Scientist: What surface does this 74-residue minibinder cover on its target, a VRR-NUC domain-containing protein from Pseudomonadota?

Target: MIEAAVEQHLVDRVKEVGGEVRKLSWPGRRGAPDRAVMLRQWGVILVELKRPGGKPEPHQVREHDRLRALGVPVEVLTTKQDVDDFIERRTA

Starting binder: QSGKRKILRVAGHEIVIDNYTENPDAEARIELTDEDGGTLEMDLPYGFAIRLAKMLAEANAGKRVPIRIRVLNQ

Colleague: It covers several strands, one side of a helix and the adjoining loops, using two strands and a helix of its own. Every structure and outcome here is predicted, and none is measured. Each mutant is made from and compared with the template, meaning the best design so far.

Scientist: What do the binder substitutions L32E and A59V do together?

Colleague: They make binding far less likely, by the model. In the template, strand residue L32 rests on target L70, and helix residue A59 grazes target L70 and G71. A charge beside that leucine may be costly, but the mutant has no reliable pose, and the two effects cannot be separated.

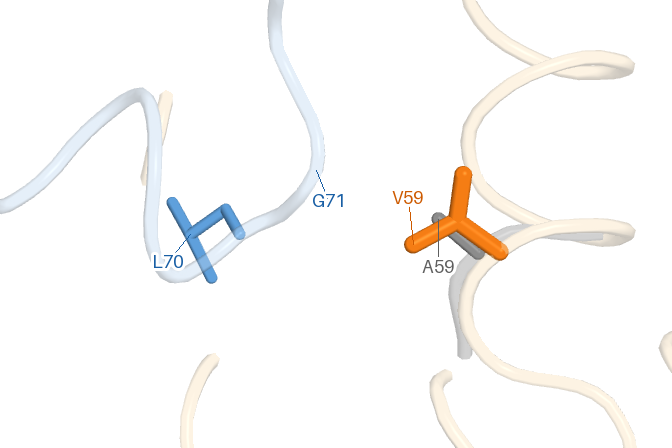
A59V overlaid on the template's pose near target L70 and G71, with the old side chain gray, the new one orange and target residues blue. In every panel, a dashed line is a polar contact in that particular model; the text goes by what most predictions agree on, which may be fewer bonds.

Scientist: And L32V with L52V?

Colleague: The model rates this mutant less likely to bind. Binder L32 meets target L70, while L52 reaches from the helix to target V44 and V72. Valine is hydrophobic but shorter, so it may fall short at either site, though its placement is uncertain.

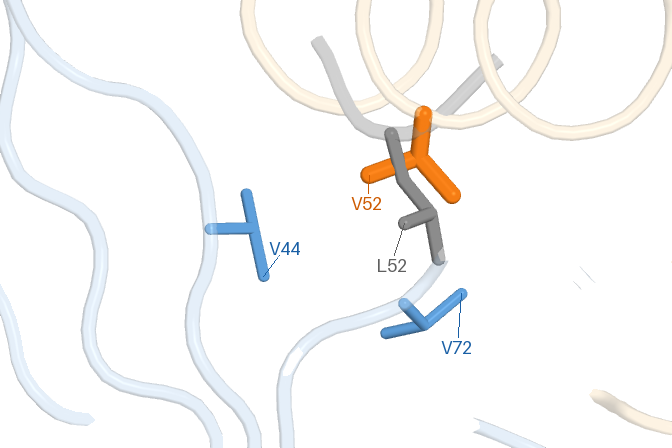
L52V beside target V44 and V72.

Scientist: What about L32D alone?

Colleague: Predicted binding is far less likely. No dependable structure emerges, but this substitution isolates position 32. Holding aspartate against target L70 would probably strip water from its charge and offer no partner in return.

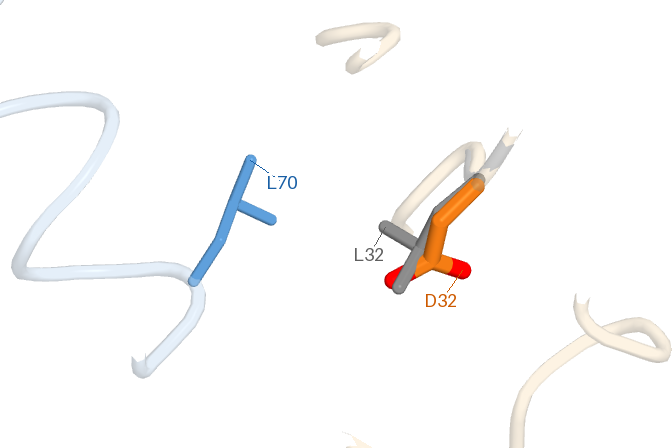
L32D overlaid on the template's pose, with target L70.

Scientist: How does D43Y fare?

Colleague: It is less likely to bind, by the model. Binder D43 lies on a strand, touches target P27 and forms a backbone-to-backbone hydrogen bond with target S25. Tyrosine could make that bond too, and its position is unresolved, so the contacts do not explain the loss.

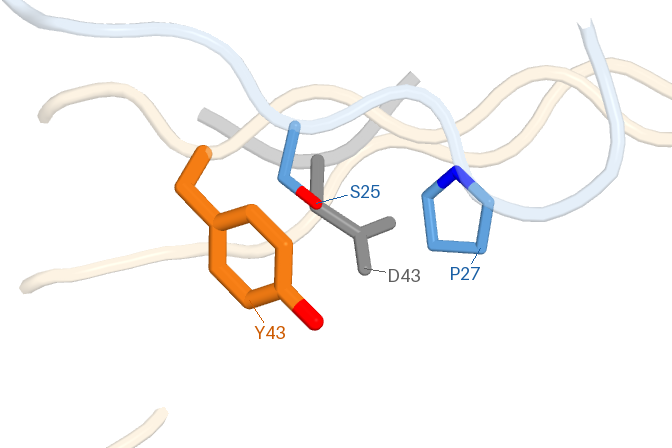
D43Y with target S25 and P27.

Scientist: Suppose P45W comes with R51Y?

Colleague: The modelled chance of binding falls sharply. Binder P45, on a strand, contacts target R22. R51, on the helix, lies against target M38 and hydrogen-bonds to the backbone of target R40. The rings might crowd these sites or forfeit that bond, but no trustworthy pose shows which.

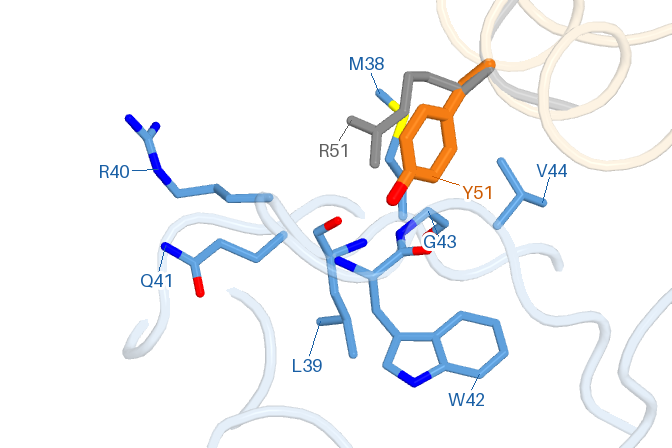
R51Y beside the target stretch from M38 to V44.

Scientist: And L32Q with R51K?

Colleague: That pair is far less likely to bind, by the model, which cannot place it securely. Glutamine brings a polar group toward target L70, and lysine keeps arginine's charge but may miss its bond to the target R40 backbone. Either could be responsible.

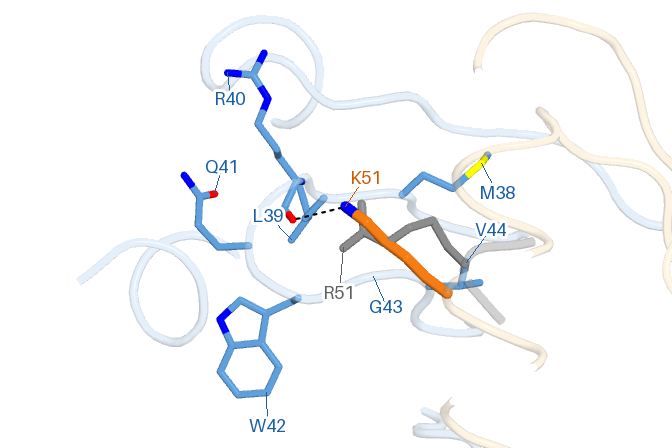
R51K with target residues M38 through V44.

Scientist: What does E41F do?

Colleague: It lowers the predicted likelihood of binding. Binder E41, on a strand, only brushes target W26 and P27. There is no firm picture of where phenylalanine goes, and such slight contacts leave the result unexplained.

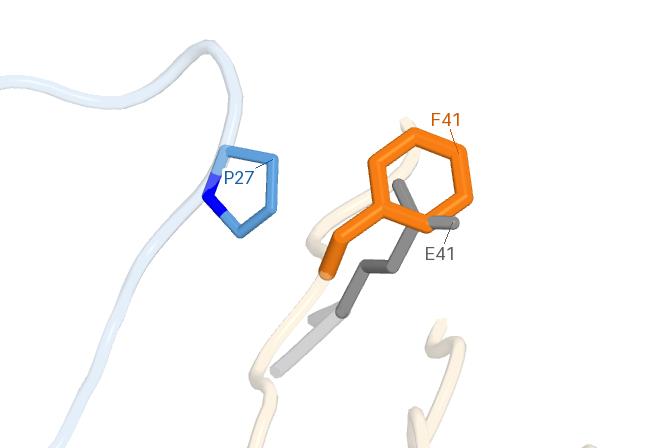
E41F near target P27.

Scientist: How about L32K with D34H?

Colleague: Binding becomes much less likely in the model. Binder L32 and D34 share a strand and both touch target L70. The new arrangement is uncertain, but lysine plausibly suits that leucine as poorly as aspartate does at position 32. The histidine's share is unknown.

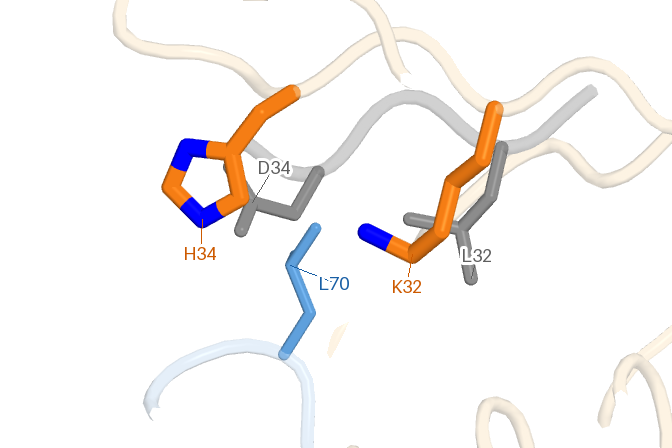
L32K and D34H around target L70.

Scientist: And A59M by itself?

Colleague: By the model, it is far less likely to bind. Binder A59 sits at the fringe of target L70 and G71. I infer that this binding arrangement leaves little room for a larger side chain, although no reliable pose confirms a clash.

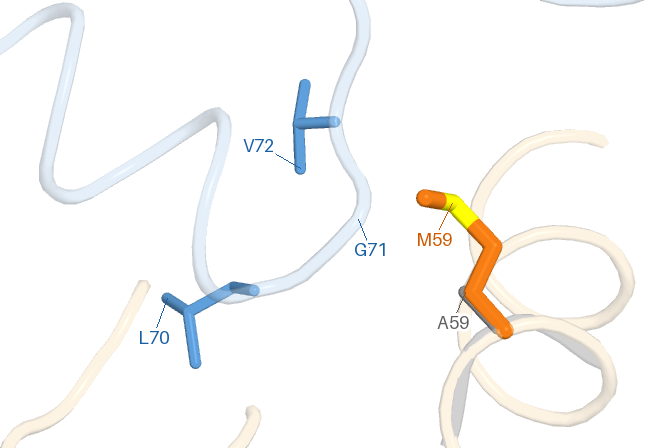
A59M overlaid on the template's pose, with target L70, G71 and V72.

Scientist: What happens with L40F and E41P?

Colleague: This mutant is more likely to bind, by the model, and becomes the template. On the binder strand, L40 contacts target W26, L67 and L70, whereas F40 contacts R29, R66, L67 and L70. P41 settles against target P27. Binder L56 trades target L70 for G71, and T39 loses its backbone hydrogen bond to target R66. The aromatic ring may cover the leucines and arginine stems better, and proline may stiffen the strand, but neither is tested alone.

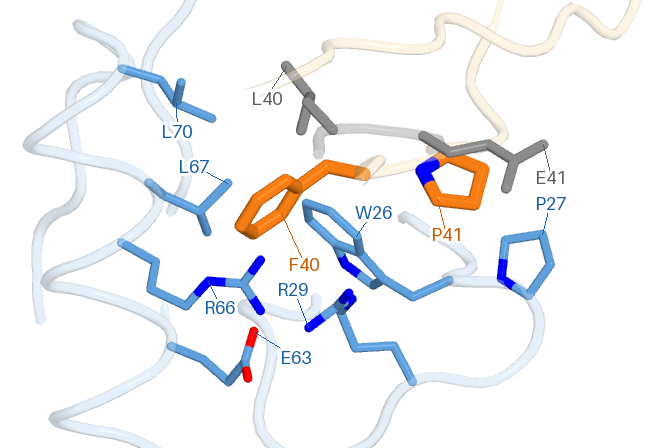
L40F and E41P among target W26, P27, R29, R66, L67 and L70.

Scientist: On that template, what about D43N with F48H?

Colleague: The model finds binding far less likely and offers no secure pose. Binder D43 pairs with the backbone of target S25, while helix residue F48 spans target E20, R22, A36, V37 and M38. Smaller, more polar histidine may fill that partly hydrophobic patch poorly, though asparagine could also contribute.

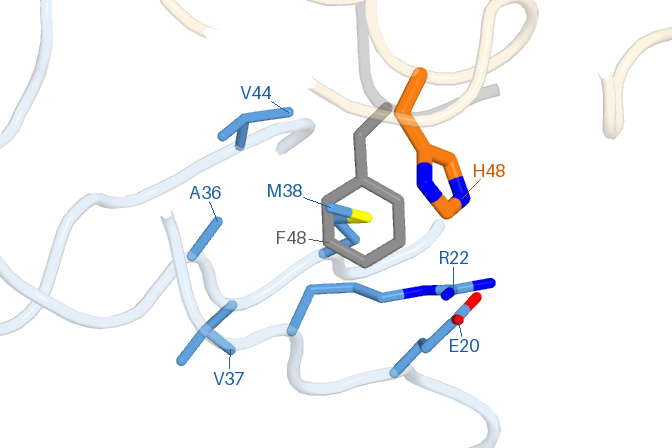
F48H with target E20, R22, A36, V37, M38 and V44.

Scientist: And G38E with L56V?

Colleague: Predicted binding is more likely, so both join the template. Binder G38 has no consistent contact, but E38 reaches from its strand to target R29 and R66, forming a salt bridge with R29. On the helix, L56 presses on target G71 and V72, whereas V56 only skims L70 and V72. The charge pairing is a plausible cause, but it is not isolated.

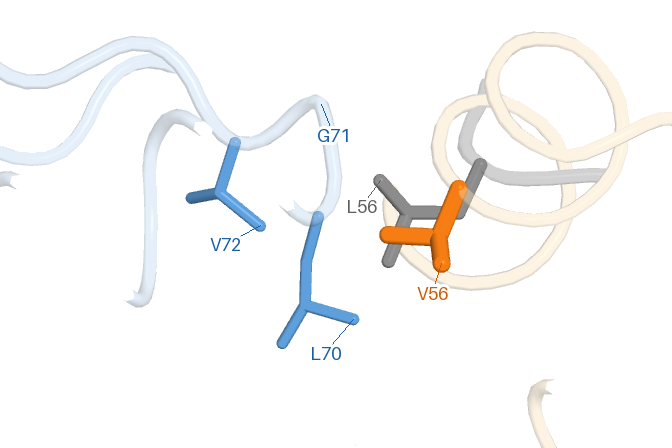
L56V near target L70, G71 and V72.

Scientist: What does L32Y give?

Colleague: A mutant less likely to bind, by the model. Tyrosine touches target L70 as leucine does. Binder M42 gains contact with target L24, but F40 loses target L67, suggesting that the larger ring disturbs its neighbors.

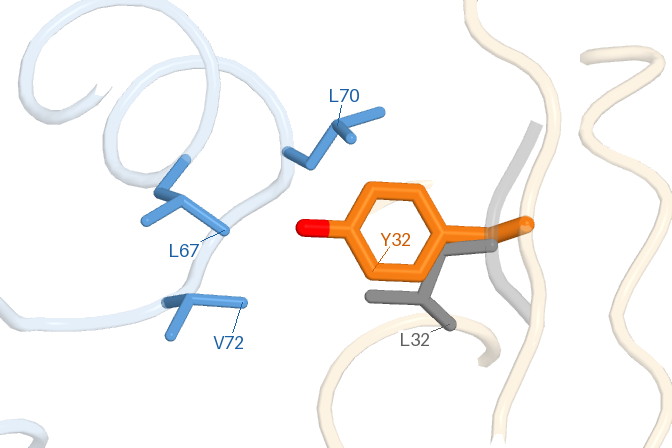
L32Y with target L67, L70 and V72.

Scientist: And M42W?

Colleague: The computed likelihood of binding drops. In the template, strand residue M42 leans on target W26, and tryptophan adds target L24, L46 and L67. However, binder F48 loses target V44. Extra bulk here may loosen the fit elsewhere, so more contacts need not mean a better design.

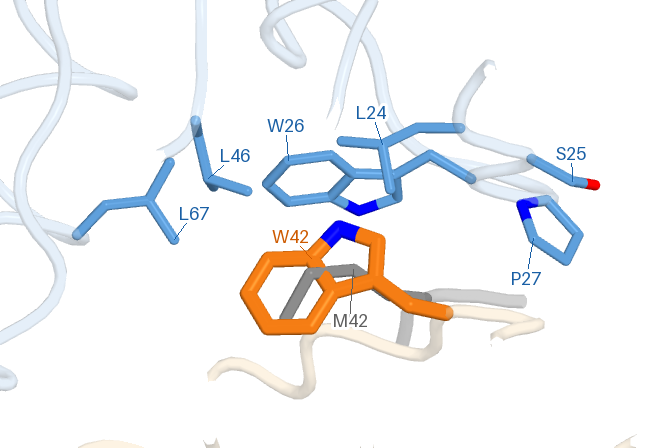
M42W among target L24, W26, L46 and L67.

Scientist: What about M42H with A59I?

Colleague: It is about equally likely to bind, by the model, so the template stays. Binder position 42 exchanges target W26 for L24. Where A59 grazes target L70 and G71, I59 contacts W26, L67 and L70 and makes a backbone hydrogen bond to target R66. The binder sits differently, however, so this does not show that isoleucine fits the template's arrangement.

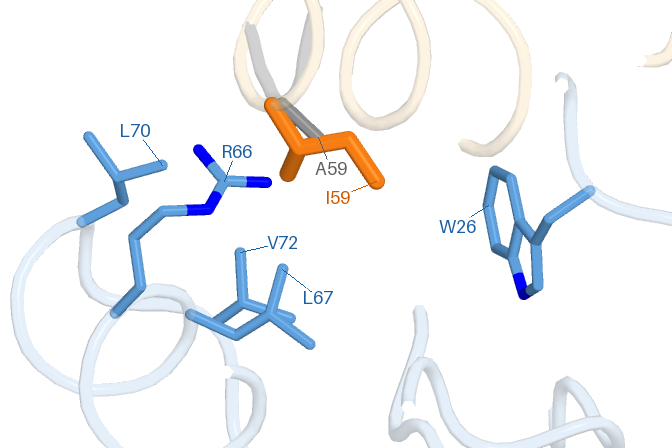
A59I with the old binder overlaid on the new pose, near target W26, R66, L67, L70 and V72.

Scientist: How does M55R fare?

Colleague: The model makes it more likely to bind, and it becomes the template. Helix residue M55 contacts target G43, V44 and P73. R55 lies along target W42 and P73 and hydrogen-bonds to the backbone of target G71. Arginine probably suits these loops by combining a long nonpolar stem with a hydrogen-bonding tip.

Elsewhere, binder E27 gains a salt bridge with target R22, P41 shifts from target P27 to W26, and M42 reaches target L46. The binder's own R29 loses target P27, and D43 loses its backbone bond with target S25.

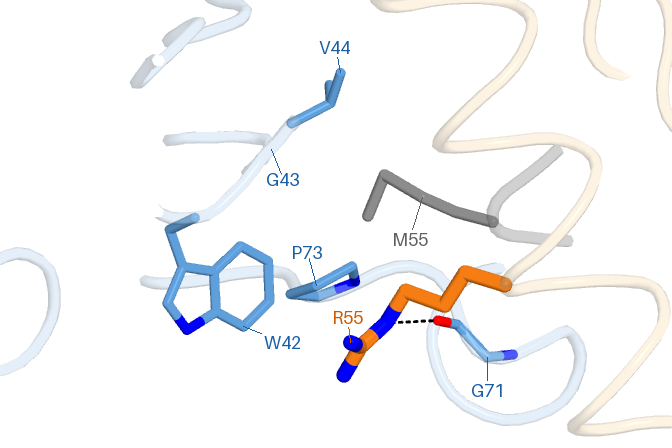
M55R with target W42, G43, V44, G71 and P73.

Scientist: Which design is best overall?

Colleague: The one carrying G38E, L40F, E41P, M55R and L56V. By the model, it is far more likely to bind than the start, and its interface is predicted with confidence.

Final binder: QSGKRKILRVAGHEIVIDNYTENPDAEARIELTDEDGETFPMDLPYGFAIRLAKRVAEANAGKRVPIRIRVLNQ

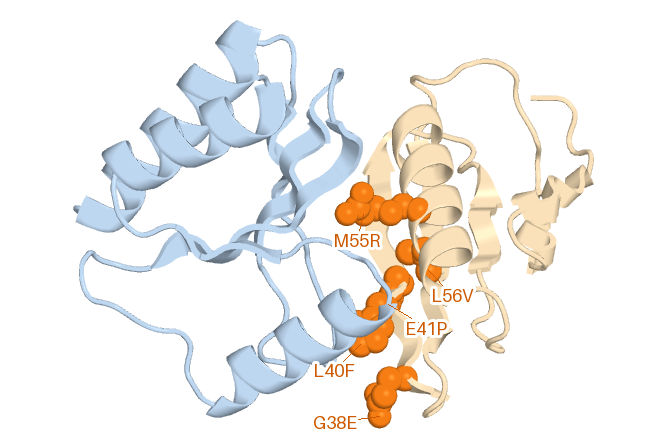
The final complex, with the target pale blue, the binder pale orange and side chains that differ from the start as orange spheres.

Scientist: So what does this target want from a binder?

Colleague: The predictions favor a closely fitted hydrophobic center. On the binder strands, that means leucine at 32 against target L70, phenylalanine at 40 across target W26, L67 and L70, and proline at 41 and methionine at 42 against W26. From the helix, F48 covers target M38 and V44, and L52 meets target V72.

Around that center they favor polar partners. Acidic binder residues pair with target arginines: E27 with R22, E38 with R29, and D34 and D36 with R66. Binder R51, R55 and N60 hydrogen-bond to the target backbone at R40, G71 and L70, respectively.

They disfavor charge at binder position 32, most clearly aspartate, and the added bulk of L32Y, E41F, M42W, D43Y and A59M. Caution about replacing binder P45, F48, R51 or L52 rests only on paired substitutions, and among the retained changes only M55R is shown to help the prediction by itself.